Student: The target is the transcriptional regulator MntR from Spirochaetota: MQRSGEDYLEAVLALSEEHEKVRTTDVALRLGVSKPSVTRAMRNLSDGGYIEQEAYGDIKLTEKGRIKAAQIYFRHKTITTFLHEILGVDPEVAEADACLIEHDISNETMEKLAIFMRKLEEQG

The starting design is a 64-residue minibinder: DPEEVTEAEYERAVREFRRRYGRRREDAVVAVFDDENDPDYYWAGFRWRGPDGRVRIEVFRVRR

The two are predicted to dock like this:
Amino acid sequence: MQRSGEDYLEAVLALSEEHEKVRTTDVALRLGVSKPSVTRAMRNLSDGGYIEQEAYGDIKLTEKGRIKAAQIYFRHKTITTFLHEILGVDPEVAEADACLIEHDISNETMEKLAIFMRKLEEQG
Amino acid sequence: DPEEVTEAEYERAVREFRRRYGRRREDAVVAVFDDENDPDYYWAGFRWRGPDGRVRIEVFRVRR
């Protein structure tokens, strides 16, 4: 899956936790992109088996999509928390940097980072 | 992606999460990843907000 496809898939997961139904317009607003860009991305994700589109543009995650989106979400939020809350990086900078880092970091590094952060929490 | 987590592996990780942390966090996003160093395991992680309002992260291994 392309890096931009991962950002779209994460957005769908986040919106599905906030709304009963997820629409193209919701994704466009959340990501700050055009509706045609969302339409193309949703077609690509659907072709990959990550989402299904229903009547009137309702978007649903498949089980494959949910599994992948959860991975992306955890990477994103864990790295953001580390940068902001542990290193003291400004929240908006931490969010932007986390979005860049999350696509390239290994599962091993993510696990070690998560373990490290858990150990710090146990000390506090 | 040559090492995608299967649906069965994901479901096992979710069951293990519920066993360890109870049903009250059932709507938390649980992420499951291949363990690149141990083919007999996957690892699972999740984020949740603890009683003190702080973000908490949990990590545990899931046997295949």

How does it sit?

Tutor: It lays three strands across the target's helices. Binder A31, F33, W43 and R47 surround target F74, while binder I57 and V59 lie against target A114. The binder's helix rests on target E63 and I67, and a loop meets target S106 to E108. All structures and outcomes here are computed predictions, untested by experiment.

Student: How's binding affected by V59M in the binder?

Tutor: Negatively, in the prediction. V59, on the third strand, fits against target A114 and I115 and has a backbone hydrogen bond to R118. The mutant has no reliable placement, so I can only infer that methionine is too long here.

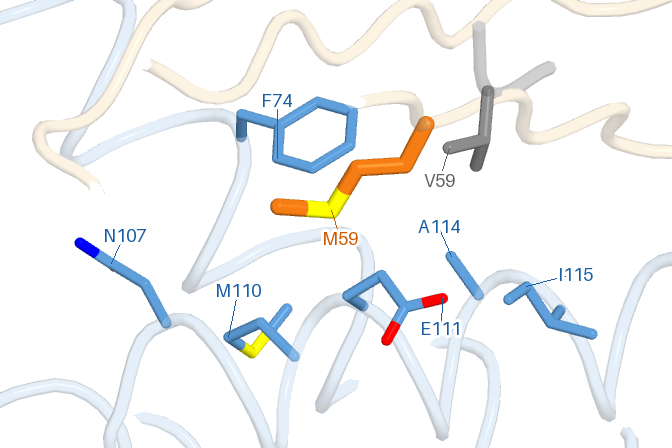
V59M near target A114 and I115, with the old side chain gray, the new one orange and target residues blue. These views use one predicted model apiece and draw its polar contacts as dashes; the discussion ignores those that don't recur across predictions.

Student: Is complex formation favoured or disfavoured by D1N, D27A and R47D together?

Tutor: Strongly disfavoured, as modelled. Loop residues D1 and D27 have no steady target contact, while R47, on the second strand, lies against target F74 and K77. Aspartate would shorten that side chain and reverse its charge, but the mutant's pose is uncertain and no single replacement can be blamed.

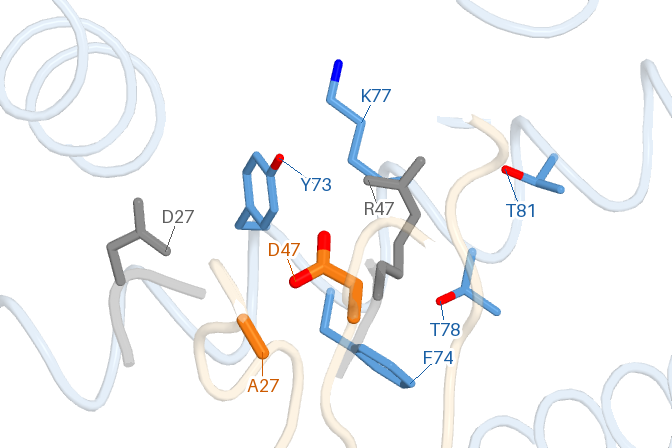
R47D and D27A laid onto the earlier pose, with target F74, K77 and T81.

Student: Tell me if F33L compromises binding.

Tutor: Yes, predicted binding is badly compromised. F33, on the first strand, nestles among target Q71, F74, R75 and N107. With leucine, no convincing complex emerges. It is still hydrophobic, so the site probably needs the ring's broad, flat surface.

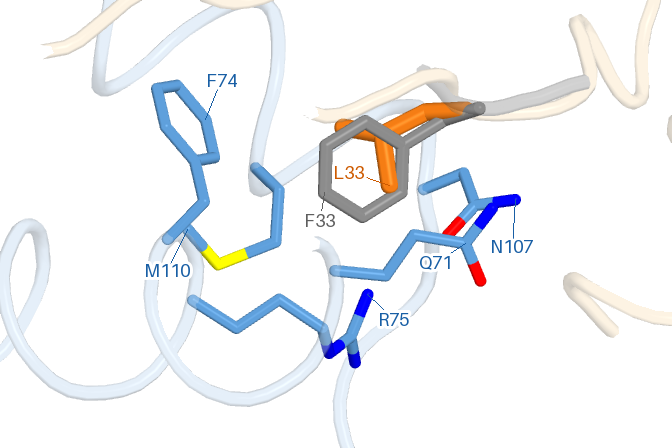
F33L among target Q71, F74, R75 and N107.

Student: Before I put E36L on the order sheet, does it hurt binding?

Tutor: Yes, binding is expected to suffer greatly. Loop residue E36 touches target S106 and N107 and hydrogen-bonds to the backbone of E108, despite their like charges. Leucine's side chain cannot accept that bond, which may be why the mutant finds no definite pose.

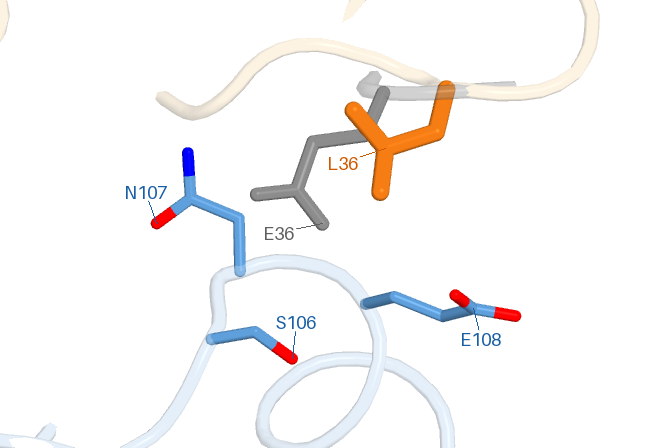
E36L laid onto the earlier pose, beside target S106, N107 and E108.

Student: Does W43Y reduce the binder's affinity?

Tutor: Yes, it sharply reduces predicted affinity. W43, on the second strand, spans target F74, M110 and E111. The mutant cannot be placed with confidence; perhaps tyrosine's single ring covers too little of that patch.

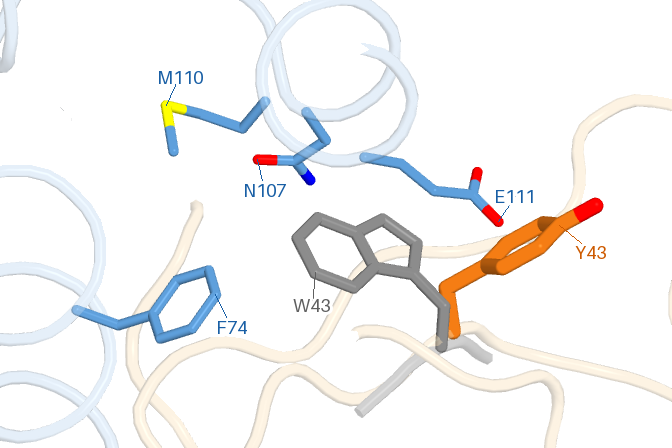
W43Y laid onto the earlier pose, near target F74, M110 and E111.

Student: How's binding affected by D1Y?

Tutor: Very negatively, by the prediction. The binder's first residue has no lasting target contact, yet with tyrosine there the whole docking becomes uncertain. The contacts don't explain this.

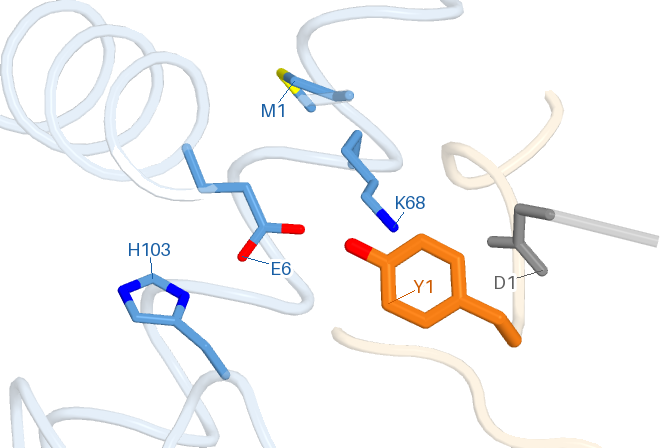
D1Y laid onto the earlier pose, with target M1, E6, K68 and H103.

Student: Is complex formation favoured or disfavoured by V29W?

Tutor: Disfavoured in the model. V29, on the first strand, tucks against target L13, A70 and Y73. Tryptophan may be too bulky for that space, though there is no trustworthy pose to confirm it.

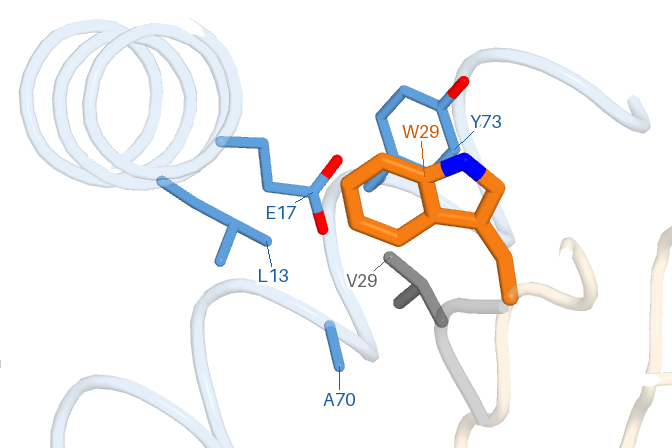
V29W beside target L13, A70 and Y73.

Student: Tell me if F46Y compromises binding.

Tutor: It doesn't; it strengthens predicted binding. Either ring at this second-strand position only grazes target F74. Elsewhere, binder R49 gains a salt bridge to target E85, so the added hydroxyl may act indirectly. This mutant becomes the working design.

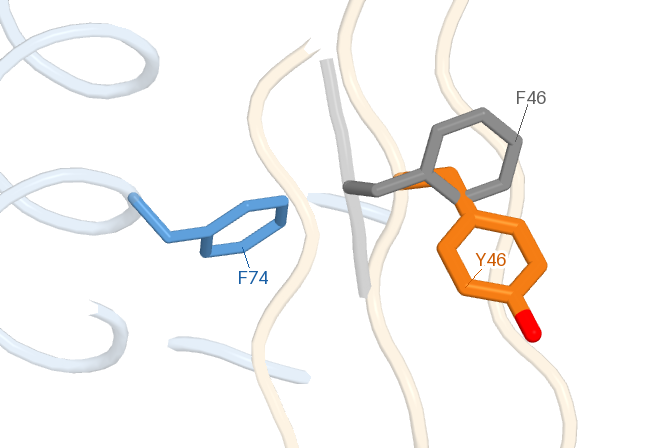
F46Y near target F74.

Student: Before I order W43F on top of that, does it hurt binding?

Tutor: Yes, modelled binding suffers severely. Phenylalanine keeps tryptophan's contact with target E111 and picks up N107, but loses F74 and M110. The binder shifts, and its V5 leaves target I67. Since tyrosine also fares poorly, the larger double ring seems to matter.

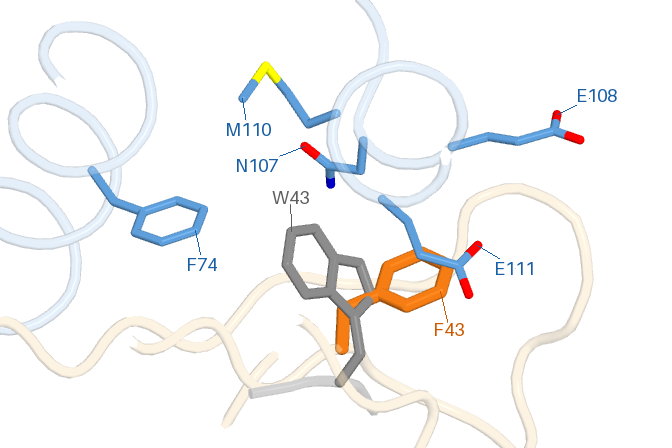
W43F with target F74, N107, M110 and E111.

Student: Does D34A reduce affinity?

Tutor: No, it raises the computed affinity. This first-strand position hydrogen-bonds to target N107 through the backbone, and alanine keeps that bond, so the carboxylate appears dispensable. Binder R54 also gains a salt bridge to target E121, while binder V5 loses target I67. D34A joins F46Y in the working design.

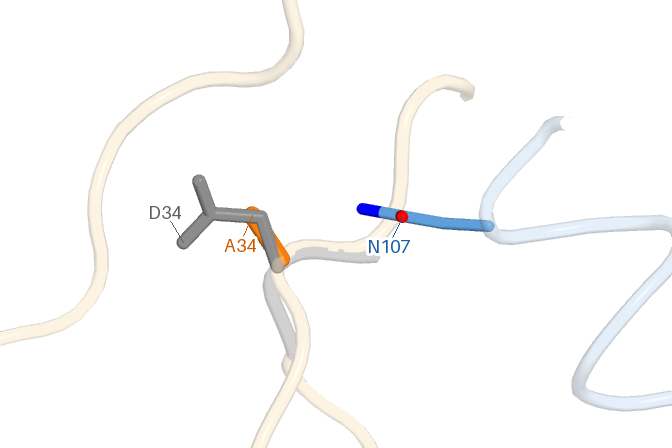
D34A beside target N107.

Student: How's binding affected by E36Y?

Tutor: Very negatively, according to the prediction. In the working design, E36 hydrogen-bonds to the backbone of both target N107 and E108. Tyrosine leaves no dependable pose. Like leucine, it removes a carboxylate that seems well suited to the exposed backbone at the start of a target helix.

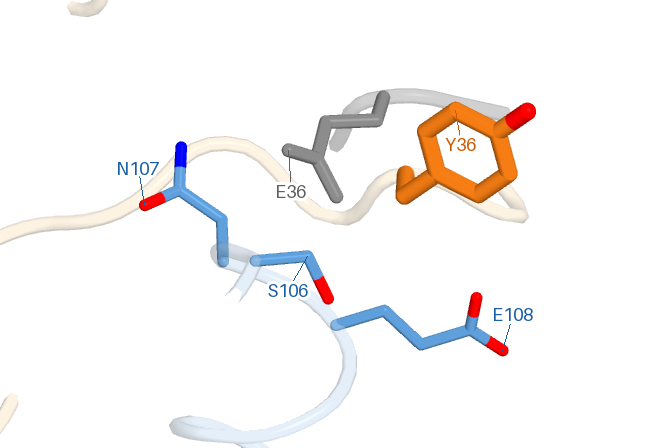
E36Y near target S106, N107 and E108.

Student: Is complex formation favoured or disfavoured by E58D?

Tutor: Neither; predicted formation is about the same. E58, on the third strand, only brushes target R118, whereas aspartate forms a salt bridge with it. The pairing may barely repay the cost of shedding water. The working design keeps E58.

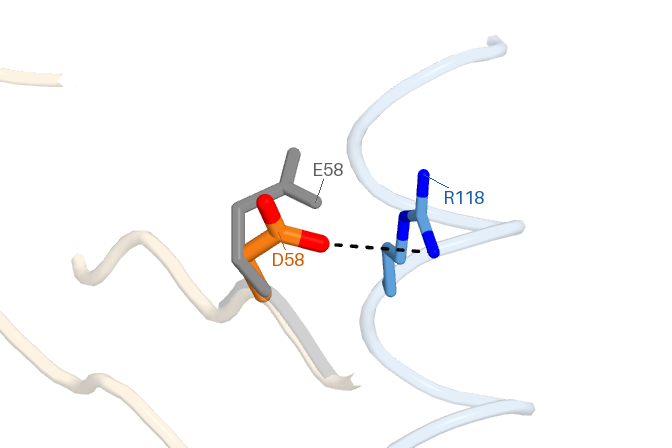
E58D beside target R118.

Student: Tell me if E7R compromises binding.

Tutor: Yes, heavily, in the prediction. E7, on the binder's helix, rests against target E63, acid beside acid. Arginine looks like a natural remedy, yet it yields no credible complex. The contacts don't account for that.

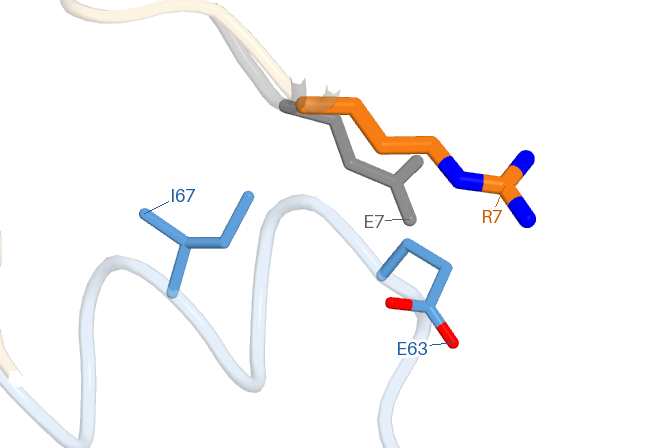
E7R near target E63 and I67.

Student: Before R54M goes on the order sheet, does it hurt binding?

Tutor: Yes, binding is predicted to suffer. R54, on the third strand, pairs with target E121, while uncharged methionine finds no steady partner. Binder V29 gains contact with target A70, and binder E7 no longer has its charge near target E63, but these apparently don't make up for the salt bridge.

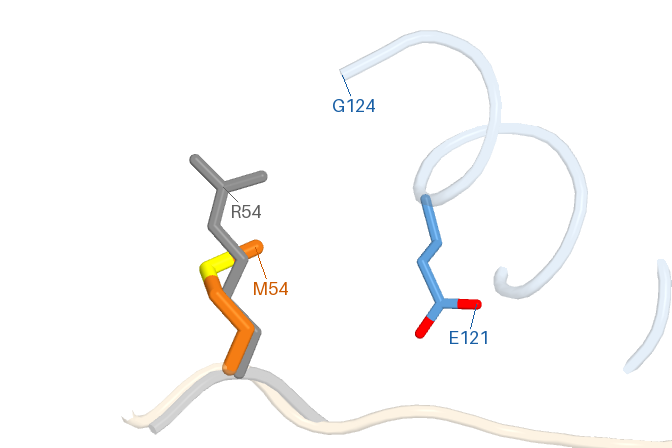
R54M with target E121 and G124.

Student: Do F33H, R47K and I57L together reduce affinity?

Tutor: Yes, they greatly reduce the expected affinity. In the working design, F33 sits among target Q71, F74, R75 and N107. Binder R47 lies along target F74, K77 and T78 and hydrogen-bonds to T81, and I57, on the binder's third strand, meets target A114 and M117. Histidine is smaller and more polar than phenylalanine, lysine lacks arginine's flat hydrogen-bonding tip, and leucine branches differently from isoleucine. Any of these could spoil the fit, but the mutant has no clear pose and their effects can't be separated.

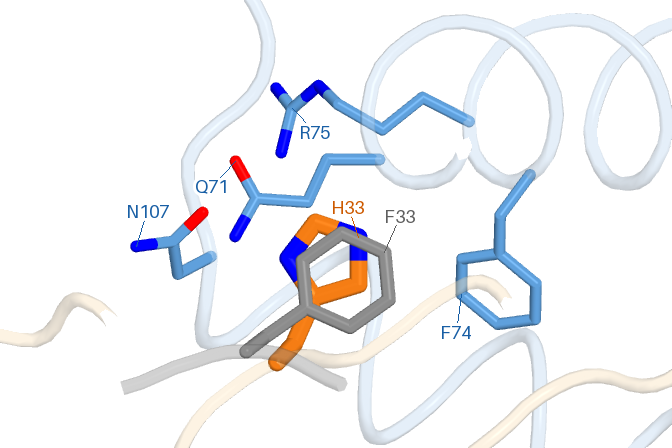
F33H among target Q71, F74, R75 and N107.

Student: How's binding affected by R25I, A34P and E36D together?

Tutor: Positively, as modelled. Loop position 25 makes no lasting contact with the target either way. P34 keeps the backbone bond to target N107 and may stiffen the approach to the loop. D36 retains the bonds to the backbone of target N107 and E108, adds another to N107, and no longer holds its charge close to E108. Binder I57 also reaches target R118. The shorter acid plausibly fits better, but the credit can't be divided. All three replacements enter the working design.

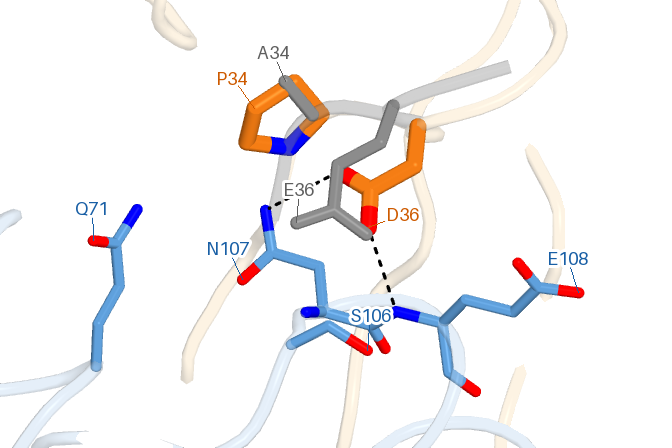
E36D and A34P with target Q71, S106, N107 and E108.

Student: Which design comes out best overall?

Tutor: That last mutant, which is predicted to bind far better than the start. Relative to the starting design it carries R25I, D34P, E36D and F46Y. Its sequence is: DPEEVTEAEYERAVREFRRRYGRRIEDAVVAVFPDDNDPDYYWAGYRWRGPDGRVRIEVFRVRR

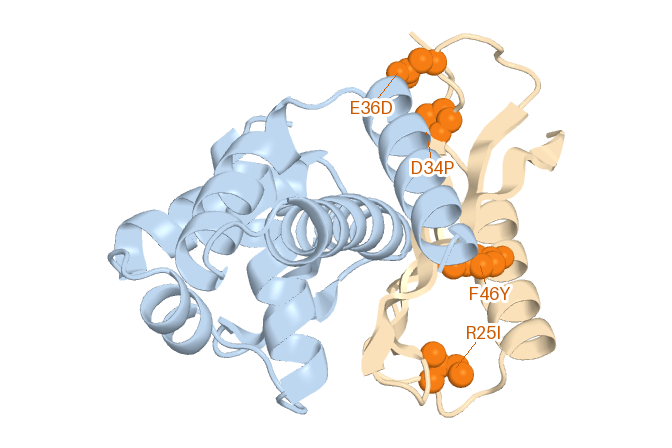
The whole final complex, with the target pale blue, the binder pale orange and the side chains that differ from the start as orange spheres.

Student: So what does this target want from a binder?

Tutor: The predictions favour large aromatic side chains around target F74: phenylalanine at binder position 33 and tryptophan at 43, with binder R47 alongside, though R47 is only ever replaced together with other residues. They favour an acid at binder position 36 to meet the backbone of target N107 and E108, and the best design has aspartate there. Binder position 34 bonds through its backbone and accommodates alanine or proline, while tyrosine is preferred to phenylalanine at 46. Towards the edge, binder R49 and R54 pair with target E85 and E121.

They argue against shrinking the side chains at binder positions 33 and 43, putting leucine or tyrosine at 36, swapping the compact valines at 29 and 59 for larger residues, and removing the charge at 54. D1Y and E7R are also disfavoured, for reasons the contacts leave open.